The target is a (2Fe-2S) ferredoxin domain-containing protein from Actinomycetes, or possibly one domain of it: MSRRGTGPEEPTLTVCRGCCCGRTEKHPEVDHRAQLSALQATGVRVRVVDCLDACERSNVVVVSPSPAGRDAGARPVWLGGVLDVETTTEVAEWVRAGGPGVADPPGFLDLQVFSPSRRTRAEAEL

The starting design was a helical minibinder of 88 residues: SSSSSYYSEAEVAALMRSPGFDWDAYDKIKTKMKPYIPEYAAMPEEERIRAVEEFFRKHGMEQYIPVFLAAFEKYVRRERRKAARAAA

Predicted structure:
Amino acid sequence: MSRRGTGPEEPTLTVCRGCCCGRTEKHPEVDHRAQLSALQATGVRVRVVDCLDACERSNVVVVSPSPAGRDAGARPVWLGGVLDVETTTEVAEWVRAGGPGVADPPGFLDLQVFSPSRRTRAEAEL
Amino acid sequence: SSSSSYYSEAEVAALMRSPGFDWDAYDKIKTKMKPYIPEYAAMPEEERIRAVEEFFRKHGMEQYIPVFLAAFEKYVRRERRKAARAAA
């Protein structure tokens, strides 16, 4: 039984793989399998969903705060254009450090933040 | 902060919704800019904004300036808060 998943102090990653994210034809220079593996290797819960309905921003990664982060006022952070090893590494570093509300995003990760529509945000159930 | 007066949140949101906003092109120009970000972030506000505008214009991407500056000024404010906390 894996100890990864929802823990009291851990953030959660949501990654789409099904509609436009992780597709070689759209982003042929990205090793999409290695990207997912690197995020999973953090040990936090990684939800792989079919679509986040934000295809124009592929690859999309959503970082949901831990309970401590939510208590500090943080909400899920939507990252778009996650298309290189550096950005993927920054996401992994952020969740290892405690994620939104607990740690500041490292490197240039702030530049990848976007706001999805209210409908998209609500439908993602984050 | 005087940086927030350059482009309104409404202007930025409208650009992001426009049919011609090419997110892939925007993400690519940001990648090209990354080596210069520490230098630009260290500049006084007015010089920093000019440097960003010149970089985007040089690459024919001036339509993306308001969207980038909105994100970049937030990044700069966060970096300055981090530095202030580390000094305290």

The binder laid its second and fourth helices against a short helical stretch of the target, where hydrophobic Phe108 and Leu111 sat beside polar Asp110 and Gln112. Around this patch, target loop residues Arg57, Asp84 and Asp104 formed salt bridges with binder Asp27, Lys34 and Arg85, respectively. Every structure and every effect on binding described here was computed, not measured.

## Candidate 1

The combination p.Asp27Gln + p.Lys28Glu + p.Val76Ala was predicted to stabilize the complex. On binder helix 2, Asp27 had paired with target Arg57, whereas the neutral glutamine hydrogen-bonded to target Gln112. Arg57 found a new partner in the backbone of binder Met16 and was no longer close to the like charge of binder Lys30, which may have relieved some repulsion. Binder positions 28 and 76 made no lasting contact before or after, so Gln27 was the likeliest contributor, though it was not tested alone. All three swaps were carried forward.

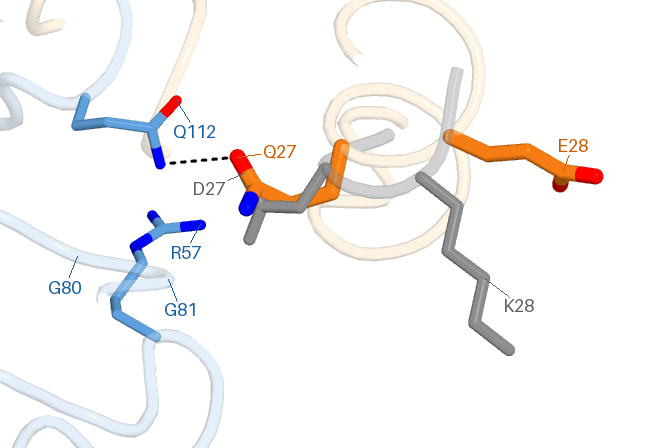
The swaps p.Asp27Gln + p.Lys28Glu, with old side chains in gray, new ones in orange and target Arg57, Gly80, Gly81 and Gln112 in blue. In every panel, a dashed line is a polar contact in that particular model; the text follows the consensus of the predictions, so the two can differ.

## Candidate 2

With p.Tyr26Thr + p.Tyr75Asn, the design was a better predicted binder. On binder helix 4, Tyr75 had rested against target Phe108, while the shorter asparagine hydrogen-bonded to the backbone of target Gly107. Binder position 26 only grazed target Leu111 either way. The binder shifted, bringing its Ala71 against Gly107, and its Trp23 and Gln27 took over from its Lys30 in bonding to the Leu111 backbone. Removing the bulky rings may have allowed a closer fit to the target's main chain. Both swaps joined the best design so far.

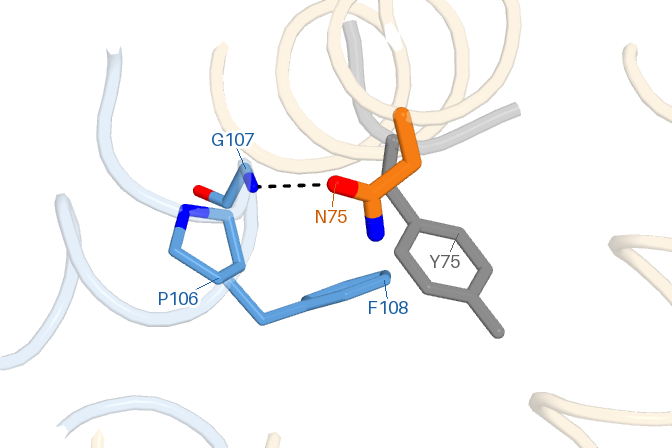
The p.Tyr75Asn swap beside target Pro106, Gly107 and Phe108, with the old binder superposed on the new pose.

## Candidate 3

The pair p.Met16Gln + p.Ala71Asn was predicted to diminish binding sharply. On binder helix 1, Met16 had lain against target Leu111, and glutamine exchanged that nonpolar contact for a hydrogen bond to the backbone of target Asp110. On helix 4, Asn71 kept alanine's contact with target Phe108 but lost Gly107. Both swaps put amides near hydrophobic surface, where shedding water is costly, so either could have been responsible. Neither was kept.

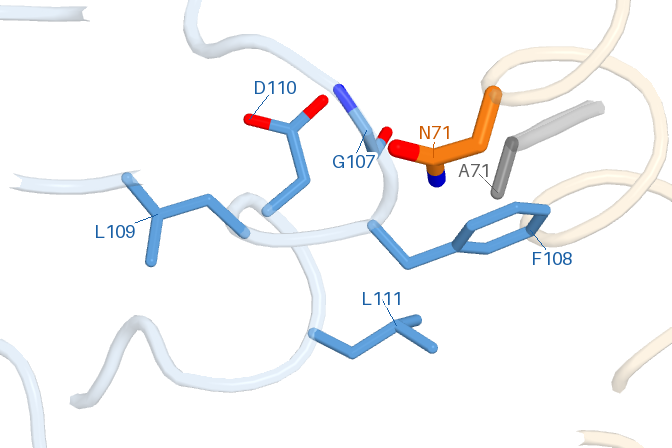
The p.Ala71Asn swap with target Gly107, Phe108, Leu109, Asp110 and Leu111.

## Candidate 4

Next came p.Ala71Asn + p.Lys74Arg + p.Asn75Tyr, predicted to be strongly deleterious. Binder Lys74 had run along target Asp104, Pro105 and Gly107, bonding to the Pro105 backbone and forming a salt bridge with target Asp110. Arginine merely touched Asp110. The binder moved, its Tyr75 leaning on target Phe108 and Asp110 without the bond to Gly107. Binder Asn71 bonded to the backbone of target Leu111 and Val113, but binder Trp23 and Gln27 lost their bonds to Leu111. The new contacts apparently did not repay those displaced, and the candidate was dropped.

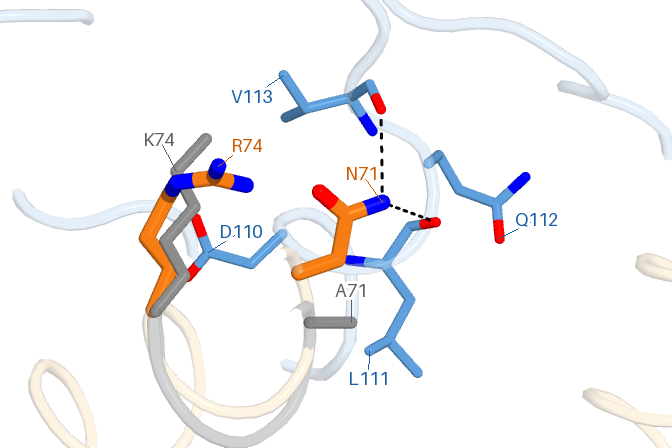
The swaps p.Ala71Asn + p.Lys74Arg near target Asp110, Leu111, Gln112 and Val113, with the old binder superposed on the new pose.

## Candidate 5

On its own, p.Ile37Val was predicted to be neutral. Valine, one carbon smaller, still reached target Phe108 from binder helix 2, and binder Met33 also came against the ring. Hydrophobic cover there seemed to survive the trimming. The best design so far retained Ile37.

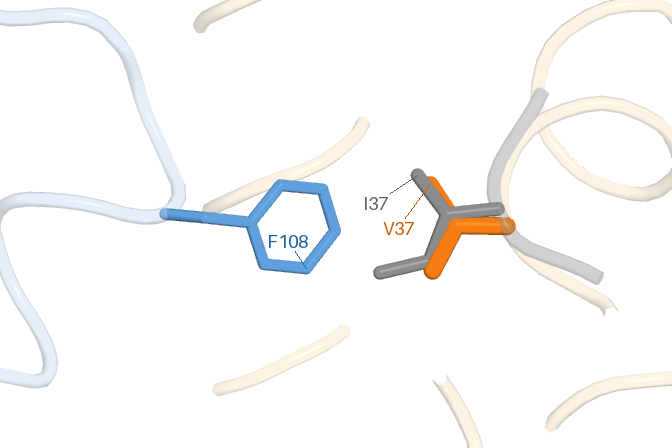
The p.Ile37Val swap next to target Phe108.

## Candidate 6

Introducing p.Arg17His + p.Lys30Leu gave a poorer predicted binder. Binder Lys30 had touched target Leu111 while hydrogen-bonding to target Gln112, a job suited to a long aliphatic chain with a polar tip. Leucine touched Gln112 but could not bond to it, and binder Gln27 lost its own bond to that residue. Binder His17 just brushed target Ser115, where arginine had held no regular contact, so the loss more plausibly came from position 30. Both swaps were discarded.

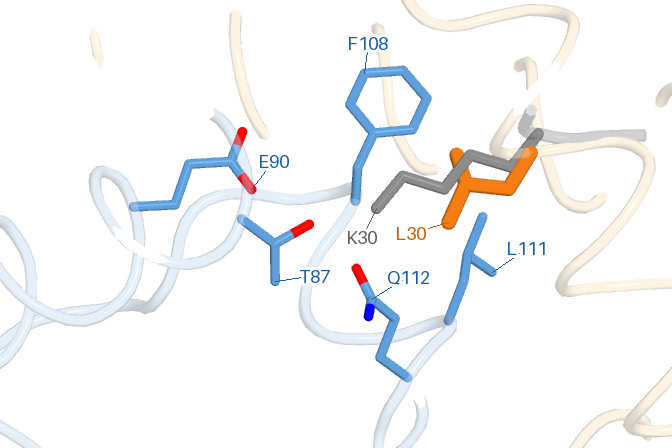
The p.Lys30Leu swap among target Thr87, Glu90, Phe108, Leu111 and Gln112.

## Candidate 7

The single swap p.Lys34Tyr was predicted to destabilize the complex. From binder helix 2, Lys34 had formed salt bridges with target Asp84 and Glu86. Tyrosine lay against Glu86 but offered this acidic patch no countercharge, which probably explained the loss. Lysine stayed.

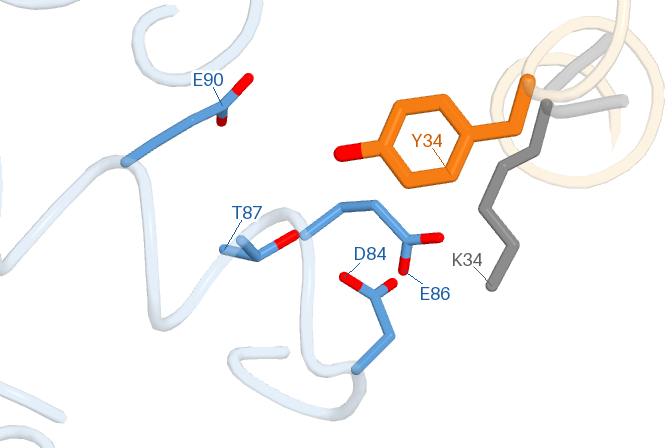
The p.Lys34Tyr swap with target Asp84, Glu86, Thr87 and Glu90.

## Candidate 8

At the same position, p.Lys34Arg was predicted to be tolerated, with no clear gain. Arginine preserved the salt bridge to target Asp84, touched Glu86 and hydrogen-bonded to neighbouring Thr87. Set beside the tyrosine result, this suggested that positive charge mattered more than the exact shape carrying it. The best design so far was unchanged.

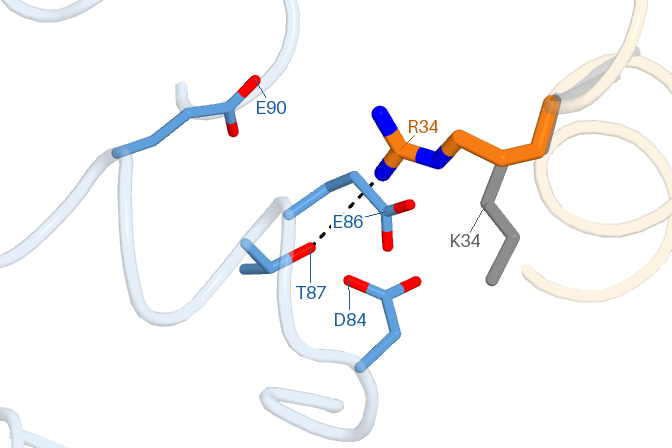
The p.Lys34Arg swap with target Asp84, Glu86, Thr87 and Glu90.

## Candidate 9

Together, p.Lys30Leu + p.Lys58Ala + p.Lys74Arg were predicted to be highly damaging. Binder Leu30 again forfeited the hydrogen bond to target Gln112. Binder Arg74 held the salt bridge to target Asp110 but left the target loop at Asp104, Pro105 and Gly107, hinting that charge alone was not enough here. Position 58, on binder helix 3, had no persistent target contact in either form. The individual costs could not be separated, and none of the swaps was kept.

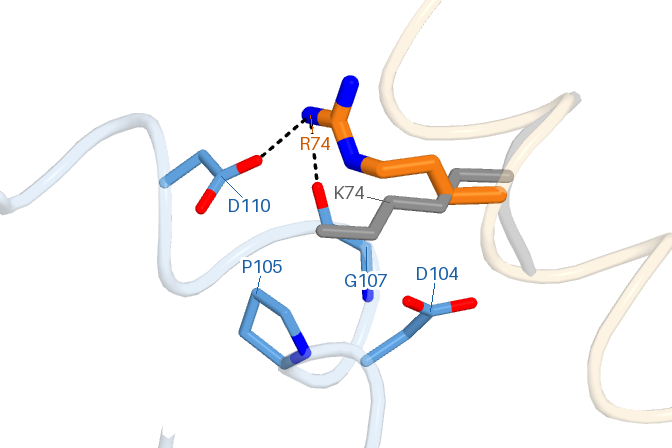
The p.Lys74Arg swap alongside target Asp104, Pro105, Gly107 and Asp110.

## Candidate 10

The swap p.Trp23Gln made a far poorer predicted binder. On binder helix 2, Trp23 had nestled against target Arg57 and Gly80 and hydrogen-bonded to the backbone of target Leu111 and Val113. Glutamine kept the Val113 bond and touched target Phe114, but gave up the rest. An amide can donate a hydrogen bond as an indole does, yet it apparently could not replace the broad ring surface. Trp23 was retained.

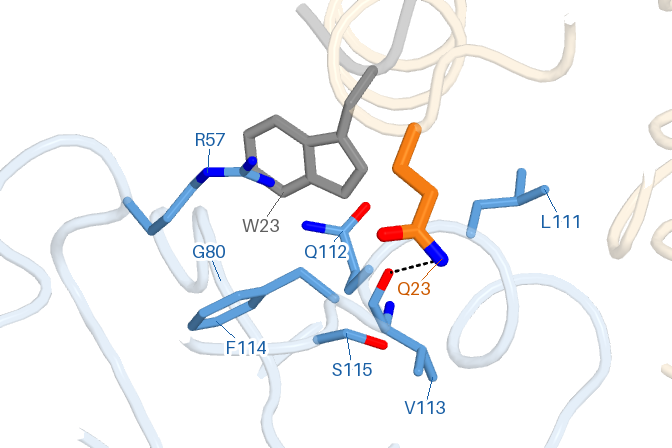
The p.Trp23Gln swap with target Arg57, Gly80 and the stretch from Leu111 to Ser115.

## Candidate 11

Combining p.Ala13Glu + p.Ala71Asn was predicted to destabilize the complex greatly. Position 13, on binder helix 1, had no settled target partner before or after. Binder Asn71 again lost touch with target Gly107, and nearby binder Lys74 no longer lay along target Asp104, Pro105 and Gly107. The larger side chain may have kept helix 4 from seating against that loop. The pair was set aside.

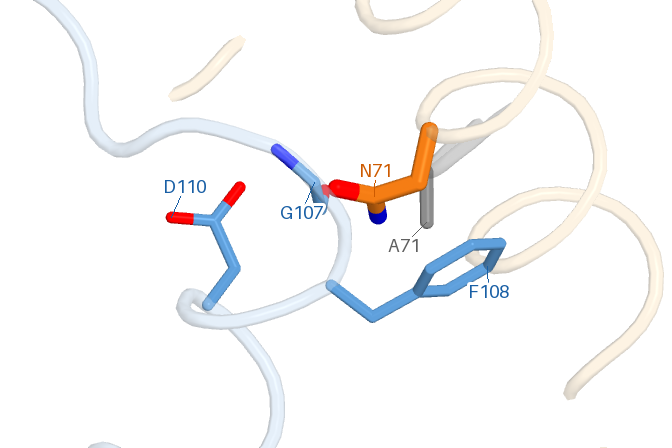
The p.Ala71Asn swap near target Gly107, Phe108 and Asp110.

## Candidate 12

Made alone, p.Arg78Phe was predicted to boost binding. On binder helix 4, Arg78 had formed a salt bridge with target Glu93, bonded to the backbone of target Asp104 and touched Pro105 and Pro106. Phenylalanine surrendered the polar interactions and settled among target Glu93, Trp94, Ala97 and the same prolines. This largely nonpolar surface between helix and loop probably suited an aromatic ring better than a strongly hydrated charge. Phe78 became part of the best design so far.

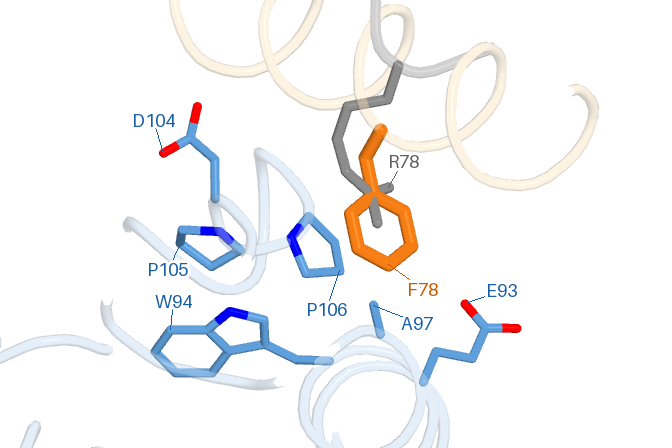
The p.Arg78Phe swap among target Glu93, Trp94, Ala97, Asp104, Pro105 and Pro106.

## Candidate 13

The swaps p.Arg17His + p.Ala71Asn were predicted to be severely deleterious. Binder position 17 made no consistent contact as either residue. Binder Ala71 now sat against target Phe108 and Leu111, and asparagine kept those neighbours while adding Gly107. The contacts did not explain the drop, though burial of an unsatisfied amide was a possibility. Neither swap was adopted.

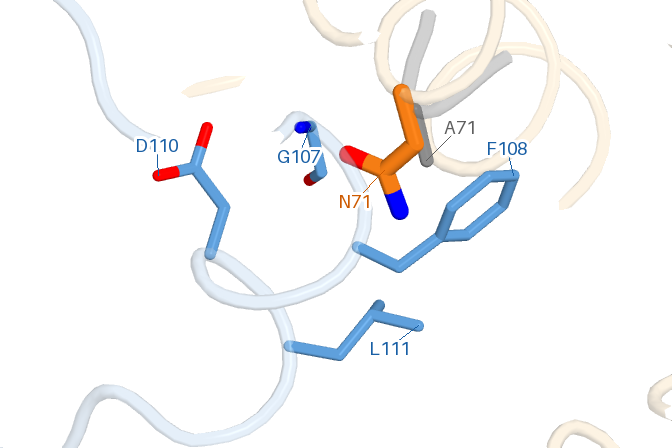
The p.Ala71Asn swap with target Gly107, Phe108, Asp110 and Leu111.

## Candidate 14

With p.Lys30Leu + p.Asn75Tyr + p.Phe78Arg, the design was a much poorer predicted binder. Binder Leu30 lacked lysine's hydrogen bonds to target Gln112 and the Phe108 backbone, and binder Tyr75 lacked asparagine's to the Gly107 backbone, although both still touched the target. Binder Arg78 recovered its salt bridge with target Glu93 but left Trp94, Ala97 and Pro105. That reversal of the previous gain presumably contributed, and the missing hydrogen bonds may have compounded it. The candidate was rejected.

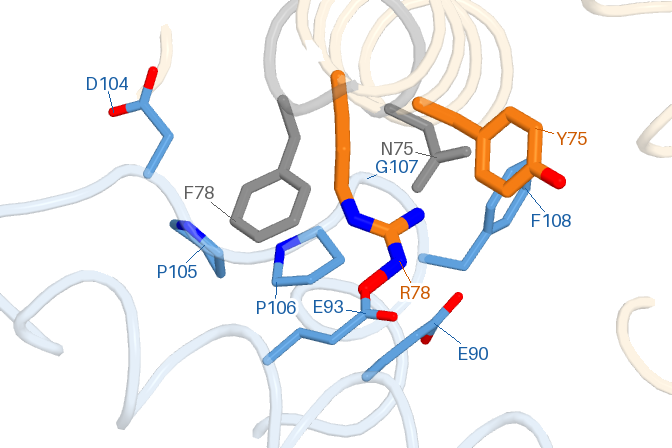
The swaps p.Phe78Arg + p.Asn75Tyr with target Glu90, Glu93 and the stretch from Asp104 to Phe108.

## Candidate 15

The set p.Arg17His + p.Ala71Asn + p.Asn75Tyr was predicted to diminish binding greatly. The pose changed, and binder Tyr75 spread over target Gly107, Phe108, Asp110 and Leu111, hydrogen-bonding to Asp110 instead of Gly107. Binder Asn71 lost alanine's hydrophobic neighbours and only skimmed Asp110, while His17 remained unengaged. Binder Trp23 lost its bond to target Val113, and binder Asp24 its salt bridge to target Arg57. Accommodating the larger residues on helix 4 seemed to compromise helix 2, and nothing was carried forward.

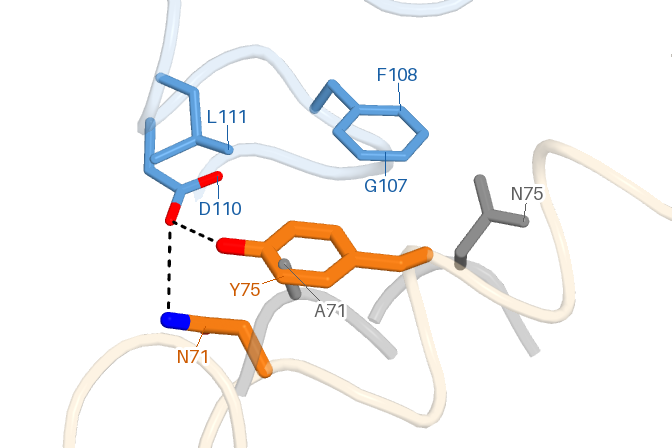
The swaps p.Asn75Tyr + p.Ala71Asn beside target Gly107, Phe108, Asp110 and Leu111, with the old binder superposed on the new pose.

## Candidate 16

The pairing p.Lys34Gln + p.Phe72Leu was predicted to be damaging. Binder Gln34 still touched target Glu86, but lysine's salt bridges to it and to target Asp84 were gone. On binder helix 4, Leu72 met target Phe108 as phenylalanine had. The lost charge fitted the earlier results at position 34, although a cost from the smaller Leu72 could not be excluded. Both swaps were left behind.

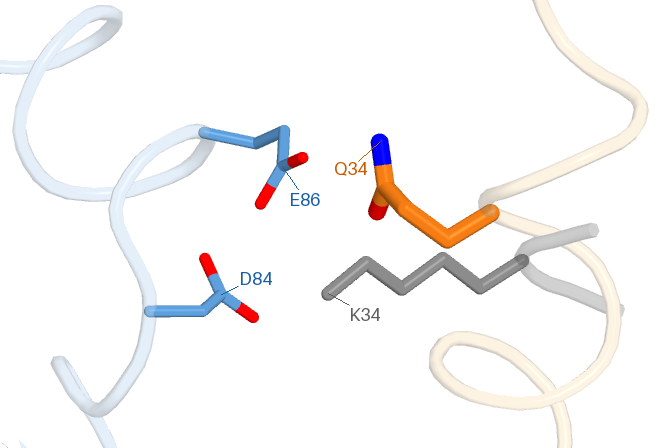
The p.Lys34Gln swap beside target Asp84 and Glu86.

## Candidate 17

Tested by itself, p.Arg17His was predicted to be neutral. Neither side chain engaged the target reliably from binder helix 1, and Arg17 stayed. Because candidate 13 differed from this one only by p.Ala71Asn, the comparison pointed to binder Asn71 as the source of that large predicted loss.

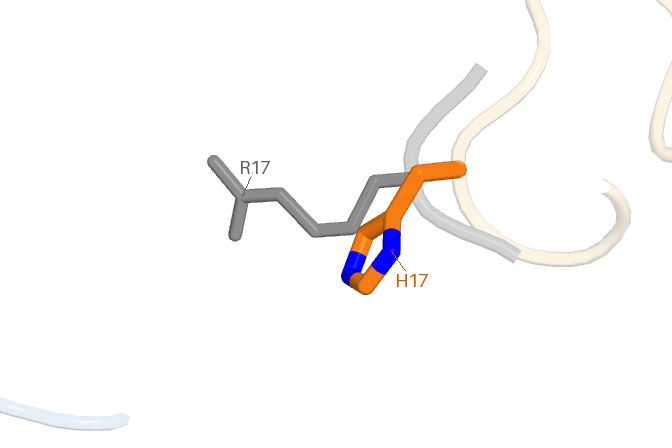
The p.Arg17His swap, with no target residue near enough to be drawn.

## Candidate 18

The combination p.Lys30Leu + p.Ala71Asn + p.Phe78Arg was predicted to destabilize the complex severely. Binder Leu30 lay against target Phe108, Leu111 and Gln112 without lysine's hydrogen bonds, and binder Asn71 lost contact with Leu111. Of the target surface that Phe78 had covered, binder Arg78 reached only Pro106. Each swap had featured in earlier losses, and all may have contributed here. None was retained.

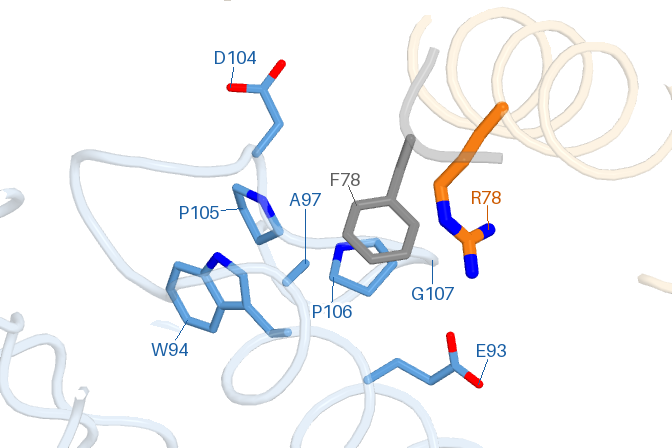
The p.Phe78Arg swap with target Glu93, Trp94, Ala97 and the loop from Asp104 to Gly107.

## The overall best

Candidate 12 finished as the best design, a far better predicted binder than the start. It carried p.Tyr26Thr + p.Asp27Gln + p.Lys28Glu + p.Tyr75Asn + p.Val76Ala + p.Arg78Phe.

Its sequence was: SSSSSYYSEAEVAALMRSPGFDWDATQEIKTKMKPYIPEYAAMPEEERIRAVEEFFRKHGMEQYIPVFLAAFEKNARFERRKAARAAA

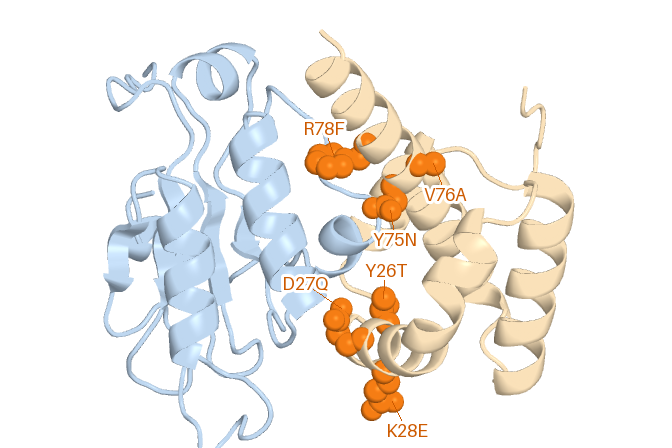
The whole final complex, with the target in pale blue, the binder in pale orange and side chains that differ from the start as orange spheres.

## What this target wants

The predictions favored hydrophobic cover for target Phe108 and Leu111, supplied by binder Met16, Ile37, Phe68, Ala71 and Phe72, with valine tolerated at 37. They also favored an aromatic anchor on either side: binder Trp23 against target Arg57, Gly80 and Phe114, and binder Phe78 against target Trp94, Ala97, Pro105 and Pro106.

Around that core, the preferred designs offered hydrogen bonds to the target's exposed backbone and Gln112 through binder Gln27, Lys30 and Asn75, and paired binder Lys74 with target Asp110, although these positions were only ever changed in combinations. Binder position 34 did best with a positive charge, lysine or arginine, facing target Asp84 and Glu86.

The predictions argued most clearly against asparagine in place of the small binder Ala71, glutamine in place of Trp23 and an uncharged residue at 34. Less directly, they disfavored leucine at binder position 30, arginine at 74 and tyrosine at 75, each of which gave up close contact or hydrogen bonding along the target stretch from Asp104 to Gln112.